The binder covers a patch of the peptidoglycan-binding LysM protein from Cellvibrio sp. PSBB006 where an exposed strand runs between acidic residues, with methionine, proline and tyrosine side chains offering nonpolar surface nearby. The binder is a nanobody (VHH) of 125 residues. All structures and outcomes described here are computed, and none has been confirmed by experiment.

Target sequence: MIQFSIKPRLCVLAAKEEVCRDELEVTWAAEEARSLCLYQSGESMPLRCWENQTQGAYQFNITASTSVDFHLREEEGTQALGSEVFEVVYDQKKFRKQRRNPWSFF

Starting design: QVQLVESGGGSVQAGGSLRLSCAASGNIFFIGWMGWFRQGPGKEREGVASIRRRKGTTYYTDSVKGRFTISQDNAKNTIYLQMNSLKPEDTAMYFCAGTPPAVDYNQNPSYWAYWGRGTQVTVSS

Backbone model:
Amino acid sequence: MIQFSIKPRLCVLAAKEEVCRDELEVTWAAEEARSLCLYQSGESMPLRCWENQTQGAYQFNITASTSVDFHLREEEGTQALGSEVFEVVYDQKKFRKQRRNPWSFF
Amino acid sequence: QVQLVESGGGSVQAGGSLRLSCAASGNIFFIGWMGWFRQGPGKEREGVASIRRRKGTTYYTDSVKGRFTISQDNAKNTIYLQMNSLKPEDTAMYFCAGTPPAVDYNQNPSYWAYWGRGTQVTVSS
Repeated sequence: MIQFSIKPRLCVLAAKEEVCRDELEVTWAAEEARSLCLYQSGESMPLRCWENQTQGAYQFNITASTSVDFHLREEEGTQALGSEVFEVVYDQKKFRKQRRNPWSFF
Repeated sequence: QVQLVESGGGSVQAGGSLRLSCAASGNIFFIGWMGWFRQGPGKEREGVASIRRRKGTTYYTDSVKGRFTISQDNAKNTIYLQMNSLKPEDTAMYFCAGTPPAVDYNQNPSYWAYWGRGTQVTVSS
């Protein structure tokens, strides 16, 4: 069993912004030593690999205009062992943080 | 101390081929990964192809996969990049790079310790 996470997981683009720029931290942990590589999904070249570790962490800069998936594979394998998404959202209407109580109209 | 020297760059028409070479010298036992990076006009340096010296594991960036082949000749301490079906967007300065042994692979150029001076590849339409 592999625990795999990224942070931050979300970027909200304002009307004038075209891309998200952030520093992501990827972390993973396993019960036994593993040799794993981190991939951005759809890319053939891994971002980074770890050899014979029970955990790993990697910080890197991202520039994205759409959501980006990341996954782990065994160093010599082809199957994804865990997957996480850095989500990019354009529409502030989906976020209800700023919404006021409708009663206030009266 | 490790020195890397590239050769084989030049100008070619689109659809053509070139073969780059990178000869390593000095304390060659201090090399784990070797690879090729490139930097085009106004672009950041990017990984192209990498090879693990001992195991032979290779990685390619998507834009060159199927067209470029990295290989090694350990008797000569040399890696090669066979570049076929070249496109104008392959125009760049190509750099050979290497890492110390026991260093985990990292795509970021800043984690690579040894660098050549580069060889120019120009692909015309």

In the starting design, CDR3 pairs with the target's strand through backbone hydrogen bonds, from Tyr105 to target Cys49 and from Gln107 to target Leu47. CDR2 supplies salt bridges from Arg52 to target Glu75 and from Lys55 to target Glu51. Each trial alters the current lead, the best design so far, and residues belong to the binder unless marked as the target's.

## Trial 1: Y59F/D104N/Y105G

I read Y59F/D104N/Y105G as a large loss for predicted binding. In the starting design, Tyr59 of CDR2 rests on target Met45 and Pro46, Asp104 of CDR3 pairs with target Arg48, and Tyr105 covers target Pro46 and Cys49. The variant cannot be placed reliably. Removing both a charge and a ring probably strips CDR3 of support.

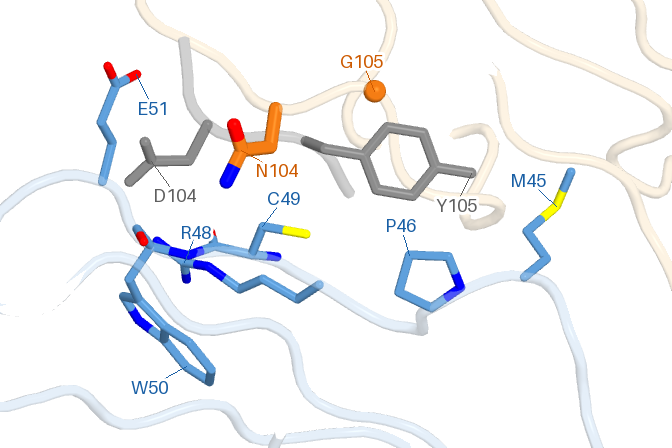
D104N and Y105G overlaid on the earlier pose, with old side chains in gray, new ones in orange and target residues, including Arg48 and Cys49, in blue. The close-ups each come from a single predicted structure, whose polar contacts are dashed; the text follows the consensus of the predictions, so the two can differ.

## Trial 2: N106S/Q107G

As far as predicted binding goes, N106S/Q107G is detrimental. Ser106 keeps the hydrogen bond to target Tyr58 but loses the packing against it. Gly107 retains the backbone pairing while giving up packing on target Met45 and Leu47. Asp104 also loses its salt bridge, and new contacts with target Arg48 apparently fail to compensate.

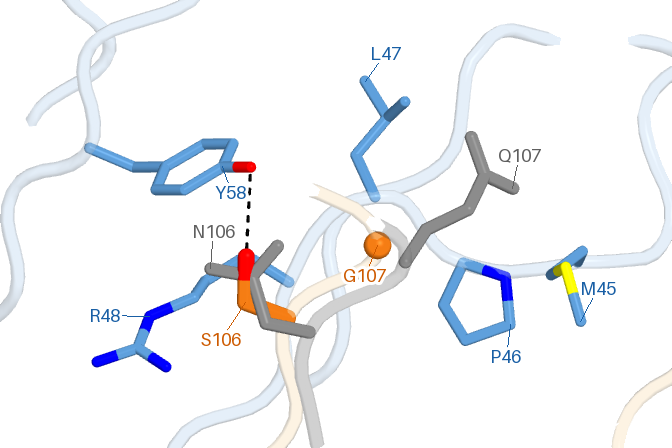
Q107G and N106S beside target Met45, Leu47 and Tyr58.

## Trial 3: S50D/Y59E/Y105R

When S50D/Y59E/Y105R is modeled, the complex is strongly destabilized. Ser50 of CDR2 only grazes target Met45, whereas both tyrosines lie against target Pro46. No dependable binding geometry emerges, plausibly because three charges now face a largely nonpolar patch.

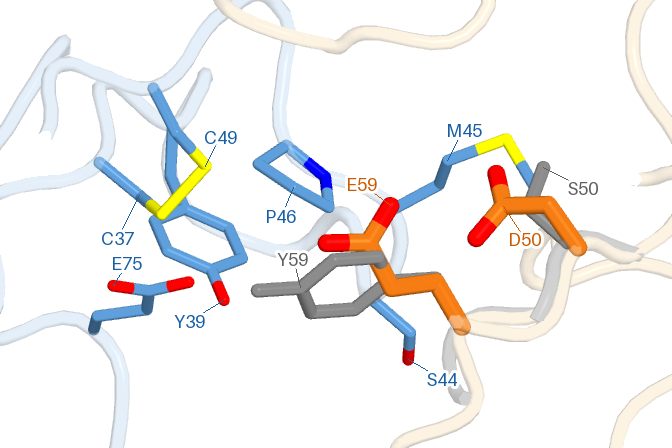
Y59E and S50D overlaid on the earlier pose, near target Met45 and Pro46.

## Trial 4: D104P/N106T

D104P/N106T amounts to a heavy loss for computed binding. It replaces the CDR3 partners of target Arg48 and Tyr58, and the variant's placement is uncertain. Proline removes a charge and restricts the backbone beside the paired strand, which may be the greater disturbance.

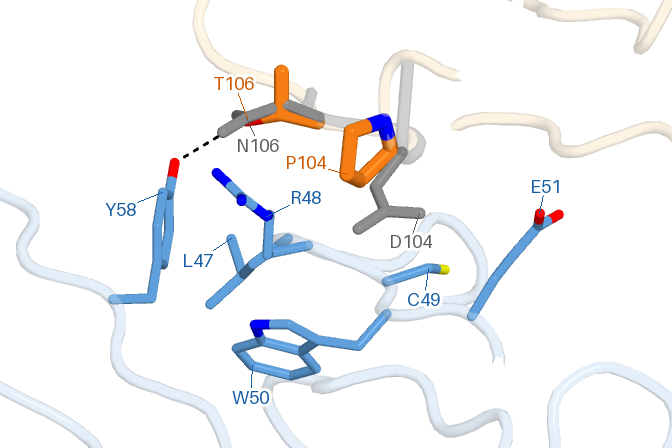
D104P and N106T with target Arg48, Glu51 and Tyr58.

## Trial 5: Y59M/Q107V

For predicted affinity, Y59M/Q107V is highly detrimental. Both original side chains lean on target Met45, and the variant finds no well-defined position. A flexible methionine and a short valine may cover this surface less well than tyrosine and glutamine.

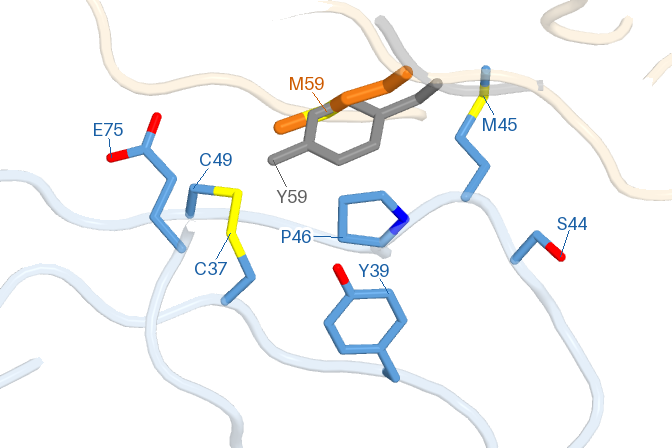
Y59M near target Met45, Pro46 and Cys49.

## Trial 6: V103A/N106I

With V103A/N106I, the modeled complex is stabilized, and this variant becomes the current lead. Ile106 gives up the hydrogen bond to target Tyr58 but packs against both that residue and target Arg48. Asp104 loses a hydrogen bond to the backbone of target Glu51, along with the close approach of their like charges. Position 103 makes no lasting contact either way, so isoleucine's packing is the likelier cause, though it is not isolated.

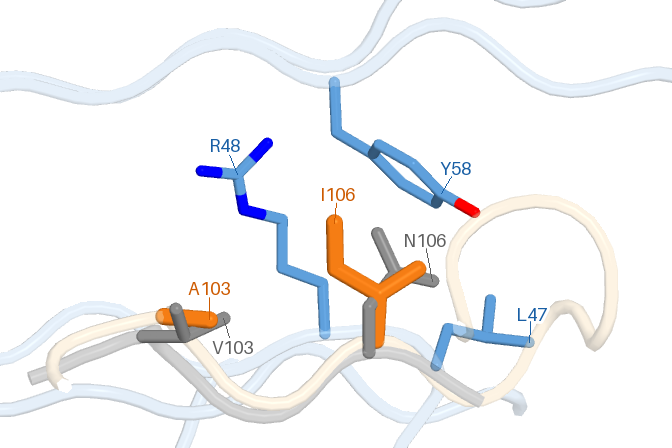
N106I and V103A with target Leu47, Arg48 and Tyr58.

## Trial 7: Y59L/D104P

I count Y59L/D104P as a major loss for predicted binding. In the current lead, Tyr59 spans target Met45, Pro46 and Cys49, while Asp104 pairs with target Arg48. The variant has no trustworthy pose, perhaps because it gives up both the flat ring and the charge.

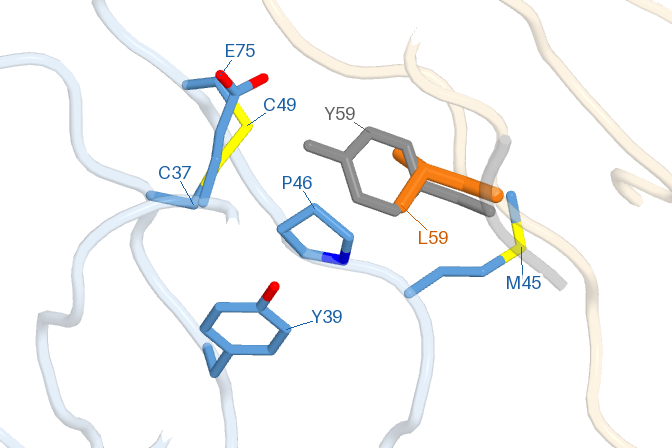
Y59L beside target Met45, Pro46 and Cys49.

## Trial 8: Y59W/Y105W

In terms of expected binding, Y59W/Y105W is severely detrimental. The two tyrosines share target Pro46 and Cys49, and with tryptophans the binder cannot be positioned with confidence. Aromatic character alone seems insufficient, and the larger rings may crowd this shared surface.

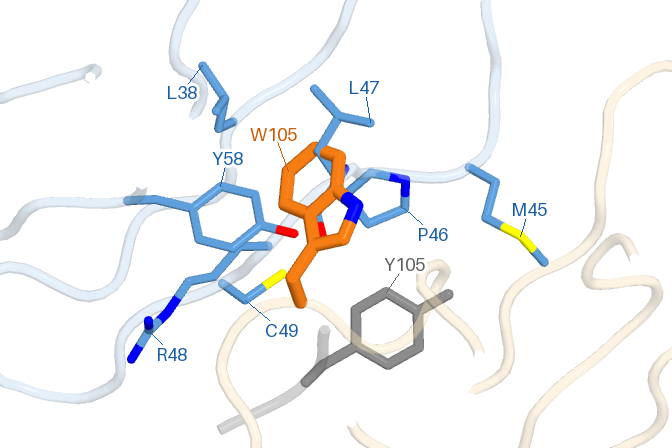
Y105W overlaid on the earlier pose, near target Pro46 and Cys49.

## Trial 9: K55R/T57Y/Y105R

Modeling K55R/T57Y/Y105R gives a much less stable complex. Arginine preserves the charge that Lys55 offers target Glu51, and Thr57 of CDR2 only brushes target Glu75 and Glu76. Suspicion therefore falls on the loss of Tyr105, although there is no reliable structure to confirm it.

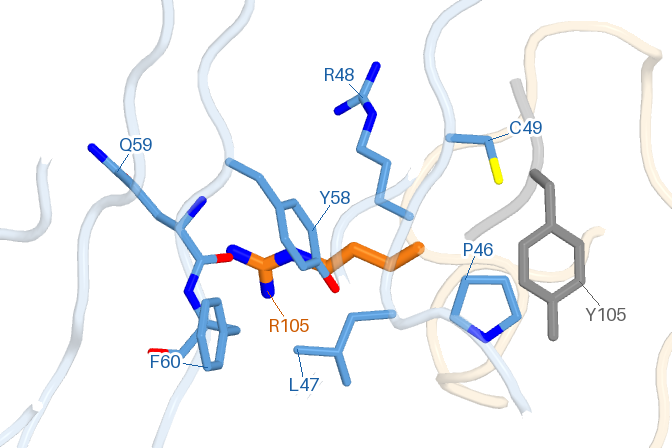
Y105R overlaid on the earlier pose, near target Pro46, Arg48 and Cys49.

## Trial 10: T57N/Y111L

T57N/Y111L is a large loss for predicted binding. Asn57 gains a hydrogen bond to target Glu75, but Leu111 in CDR3 scarcely reaches target Tyr58, on which Tyr111 rests. Gln107 also loses hydrogen bonds to the backbone of target Met45 and Pro46. Since Asp104 and Tyr105 gain contacts, these changes only partly explain the drop.

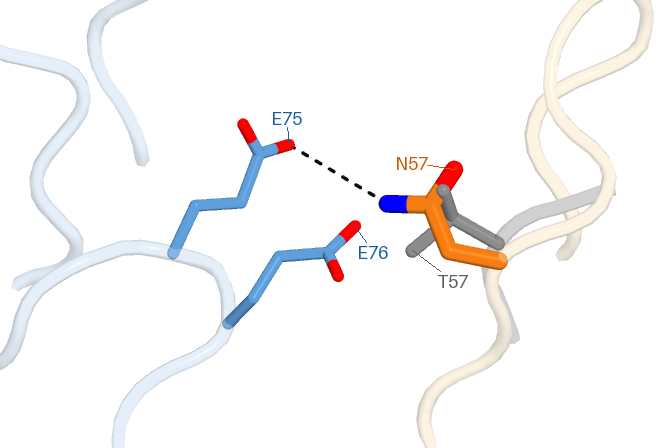
T57N beside target Glu75 and Glu76.

## Trial 11: K55N/Y59F/Q107Y

As far as computed binding goes, K55N/Y59F/Q107Y is strongly detrimental. Asn55 loses the salt bridge to target Glu51, and Phe59 exchanges target Met45 for target Cys37. Tyr107 keeps the packing and strand pairing but lacks glutamine's hydrogen bonds to the backbone of target Met45 and Pro46. The lost polar contacts may matter, as may Tyr111 leaving target Tyr58.

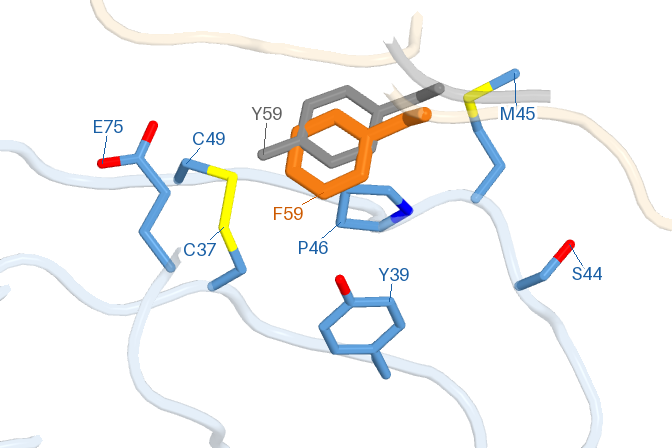
Y59F with target Cys37, Met45, Pro46 and Cys49.

## Trial 12: I106Q/Q107A

When I106Q/Q107A is modeled, the complex is greatly destabilized. Gln106 still touches target Arg48, but neither it nor Tyr111 packs against target Tyr58. Ala107 holds target Leu47 while releasing target Met45 and Pro46. As in trial 2, backbone pairing appears to need side-chain support.

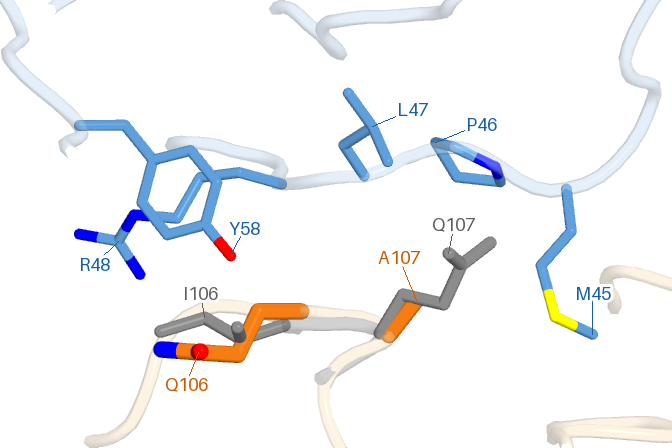
Q107A and I106Q near target Met45, Leu47 and Tyr58.

## Trial 13: K55D/D104W/Y105W

I take K55D/D104W/Y105W to be a severe loss for predicted binding. It removes the salt-bridge partners of target Glu51 and Arg48, and the binding geometry is left unresolved. Charge repulsion at position 55 and added bulk in CDR3 are both plausible causes.

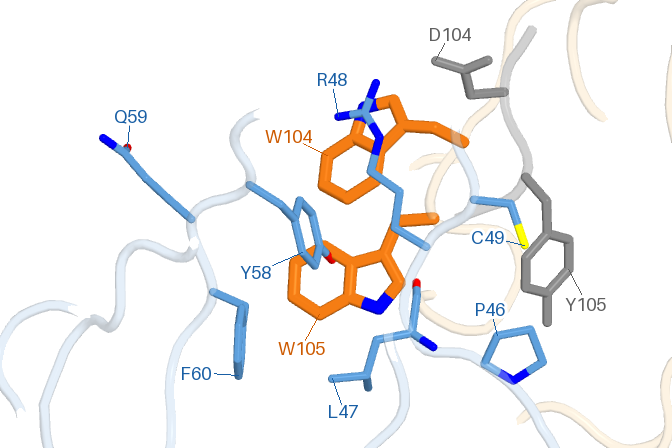
D104W and Y105W overlaid on the earlier pose, near target Arg48 and Cys49.

## Trial 14: F29S/Q107R/N108D

For predicted binding, F29S/Q107R/N108D is beneficial, and all three substitutions enter the current lead. Arg107 keeps the strand pairing and the packing on target Met45 and Leu47, and adds a salt bridge to target Glu43. Ser29 in CDR1 has no steady contact, and Asp108 only skims target Tyr58. The new ion pair is thus the likeliest contributor, even though Lys55 and Asp104 lose theirs.

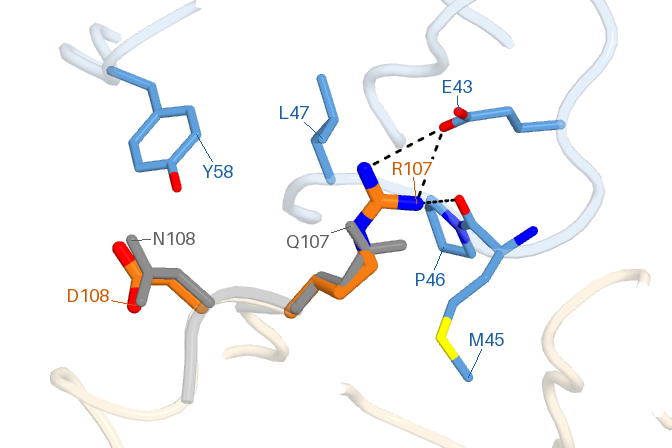
Q107R and N108D with target Glu43, Met45, Leu47 and Tyr58.

## Trial 15: T58I/Y111E

With T58I/Y111E, the stability of the modeled complex is essentially unaffected, and the current lead stays. Position 58 in CDR2 makes no persistent contact, and Tyr111 by now only grazes target Tyr58 and Gln59. Glu111 loses that touch, while Lys55 and Asp104 regain their salt bridges and Thr57 loses a hydrogen bond. These shifts may cancel.

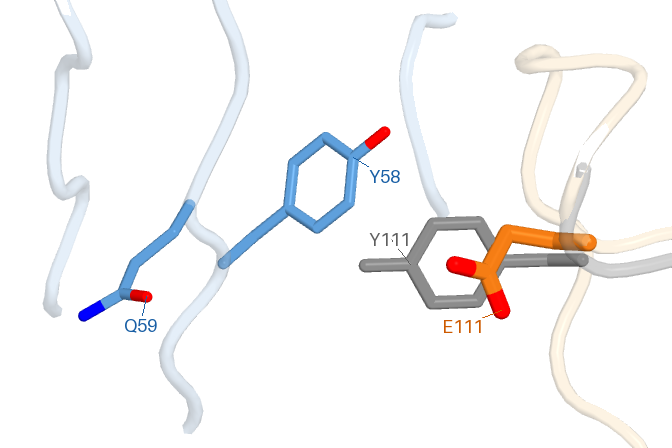
Y111E near target Tyr58 and Gln59.

## Trial 16: F30N/T99L

F30N/T99L is a gain for predicted binding and is carried forward. Neither position 30 in CDR1 nor position 99 in CDR3 steadily contacts the target, before or after, and Tyr105 stops packing against target Arg48. The contacts do not explain the gain, although an effect on loop shape is conceivable.

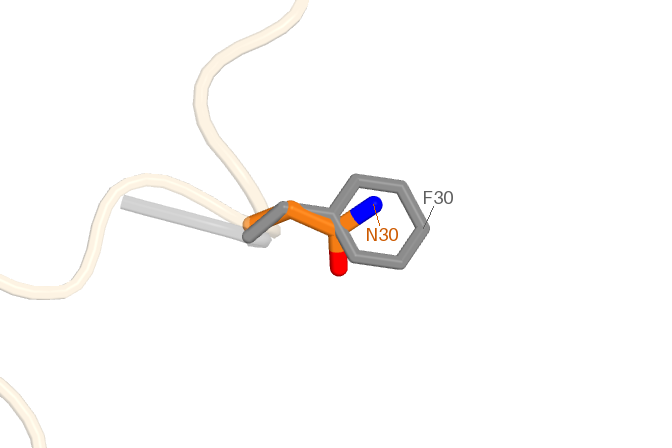
F30N, with no target residue near enough to be drawn.

## Trial 17: R54D/K55R

As far as expected binding goes, R54D/K55R is neutral and is not retained. Asp54 loses the salt bridge that Arg54 makes with target Glu51, while Arg55 forms one. This suggests that either CDR2 position can supply the positive charge.

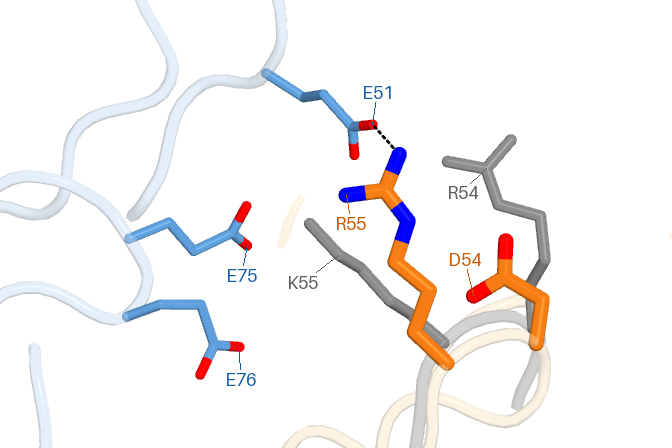
K55R and R54D with target Glu51, Glu75 and Glu76.

## Trial 18: W33H/I106E

When W33H/I106E is modeled, the complex is destabilized. His33 in CDR1 loses a marginal contact with target Glu75. Glu106 hydrogen-bonds to target Tyr58 and lies against it, but leaves target Arg48 without forming a salt bridge. Tyr59 and Tyr111 also lose packing, which suggests that nonpolar coverage is worth more here than an added charge.

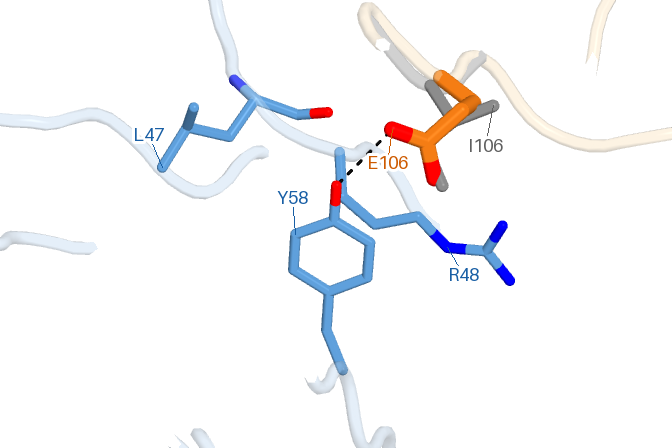
I106E beside target Arg48 and Tyr58.

## Trial 19: T57S/Y59Q/R107Y

I read T57S/Y59Q/R107Y as a loss for predicted binding. Ser57 drops the hydrogen bond to target Glu76, Gln59 retains only target Pro46, and Tyr107 forfeits the salt bridge to target Glu43. Each substitution removes contacts, so none can be singled out.

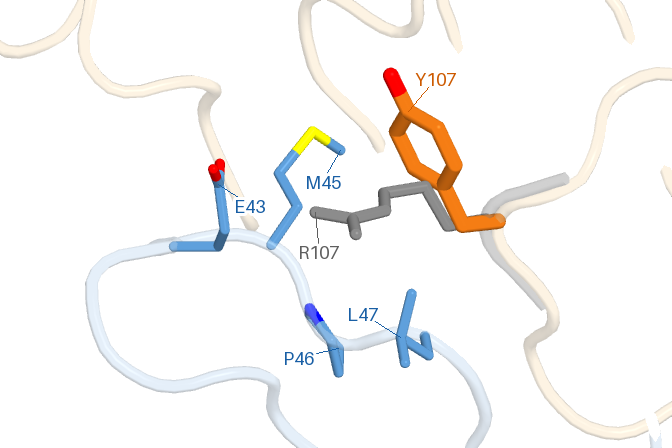
R107Y near target Glu43, Met45 and Leu47.

## The resulting design

The best design is that of trial 16, carrying F29S/F30N/T99L/V103A/N106I/Q107R/N108D. Its predicted binding is far better than that of the starting design, and its interface is modeled with confidence.

Final sequence: QVQLVESGGGSVQAGGSLRLSCAASGNISNIGWMGWFRQGPGKEREGVASIRRRKGTTYYTDSVKGRFTISQDNAKNTIYLQMNSLKPEDTAMYFCAGLPPAADYIRDPSYWAYWGRGTQVTVSS

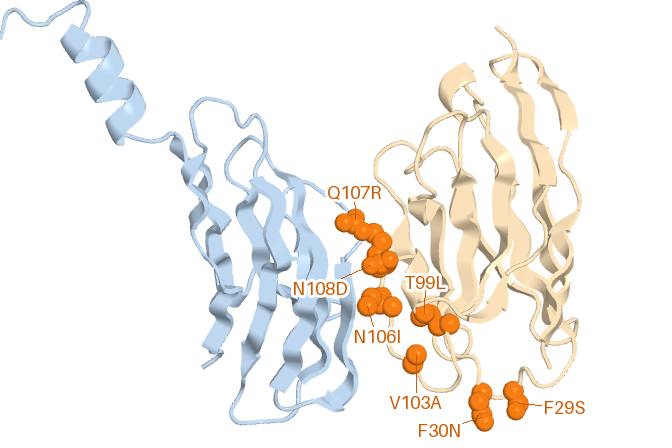
The whole final complex, with the target in pale blue, the binder in pale orange and side chains that differ from the start as orange spheres.

The predictions favor a binder that pairs its CDR3 backbone with target Leu47 and Cys49 and supports that pairing with side chains. They favor tyrosines at positions 59 and 105 over target Pro46 and Cys49, aspartate at 104, and a nonpolar isoleucine at 106 against target Arg48 and Tyr58. At 107 they favor arginine, long enough to cover target Met45 and reach target Glu43. In CDR2, positive charges at 52 and at either 54 or 55 complement target Glu51 and Glu75.

Because substitutions always come in groups, these preferences remain inferences. Even so, every variant that replaces Tyr59, Asp104 or Tyr105 fares worse, so the predictions argue against altering them. They also disfavor polar replacements at 106 and small or aromatic side chains at 107.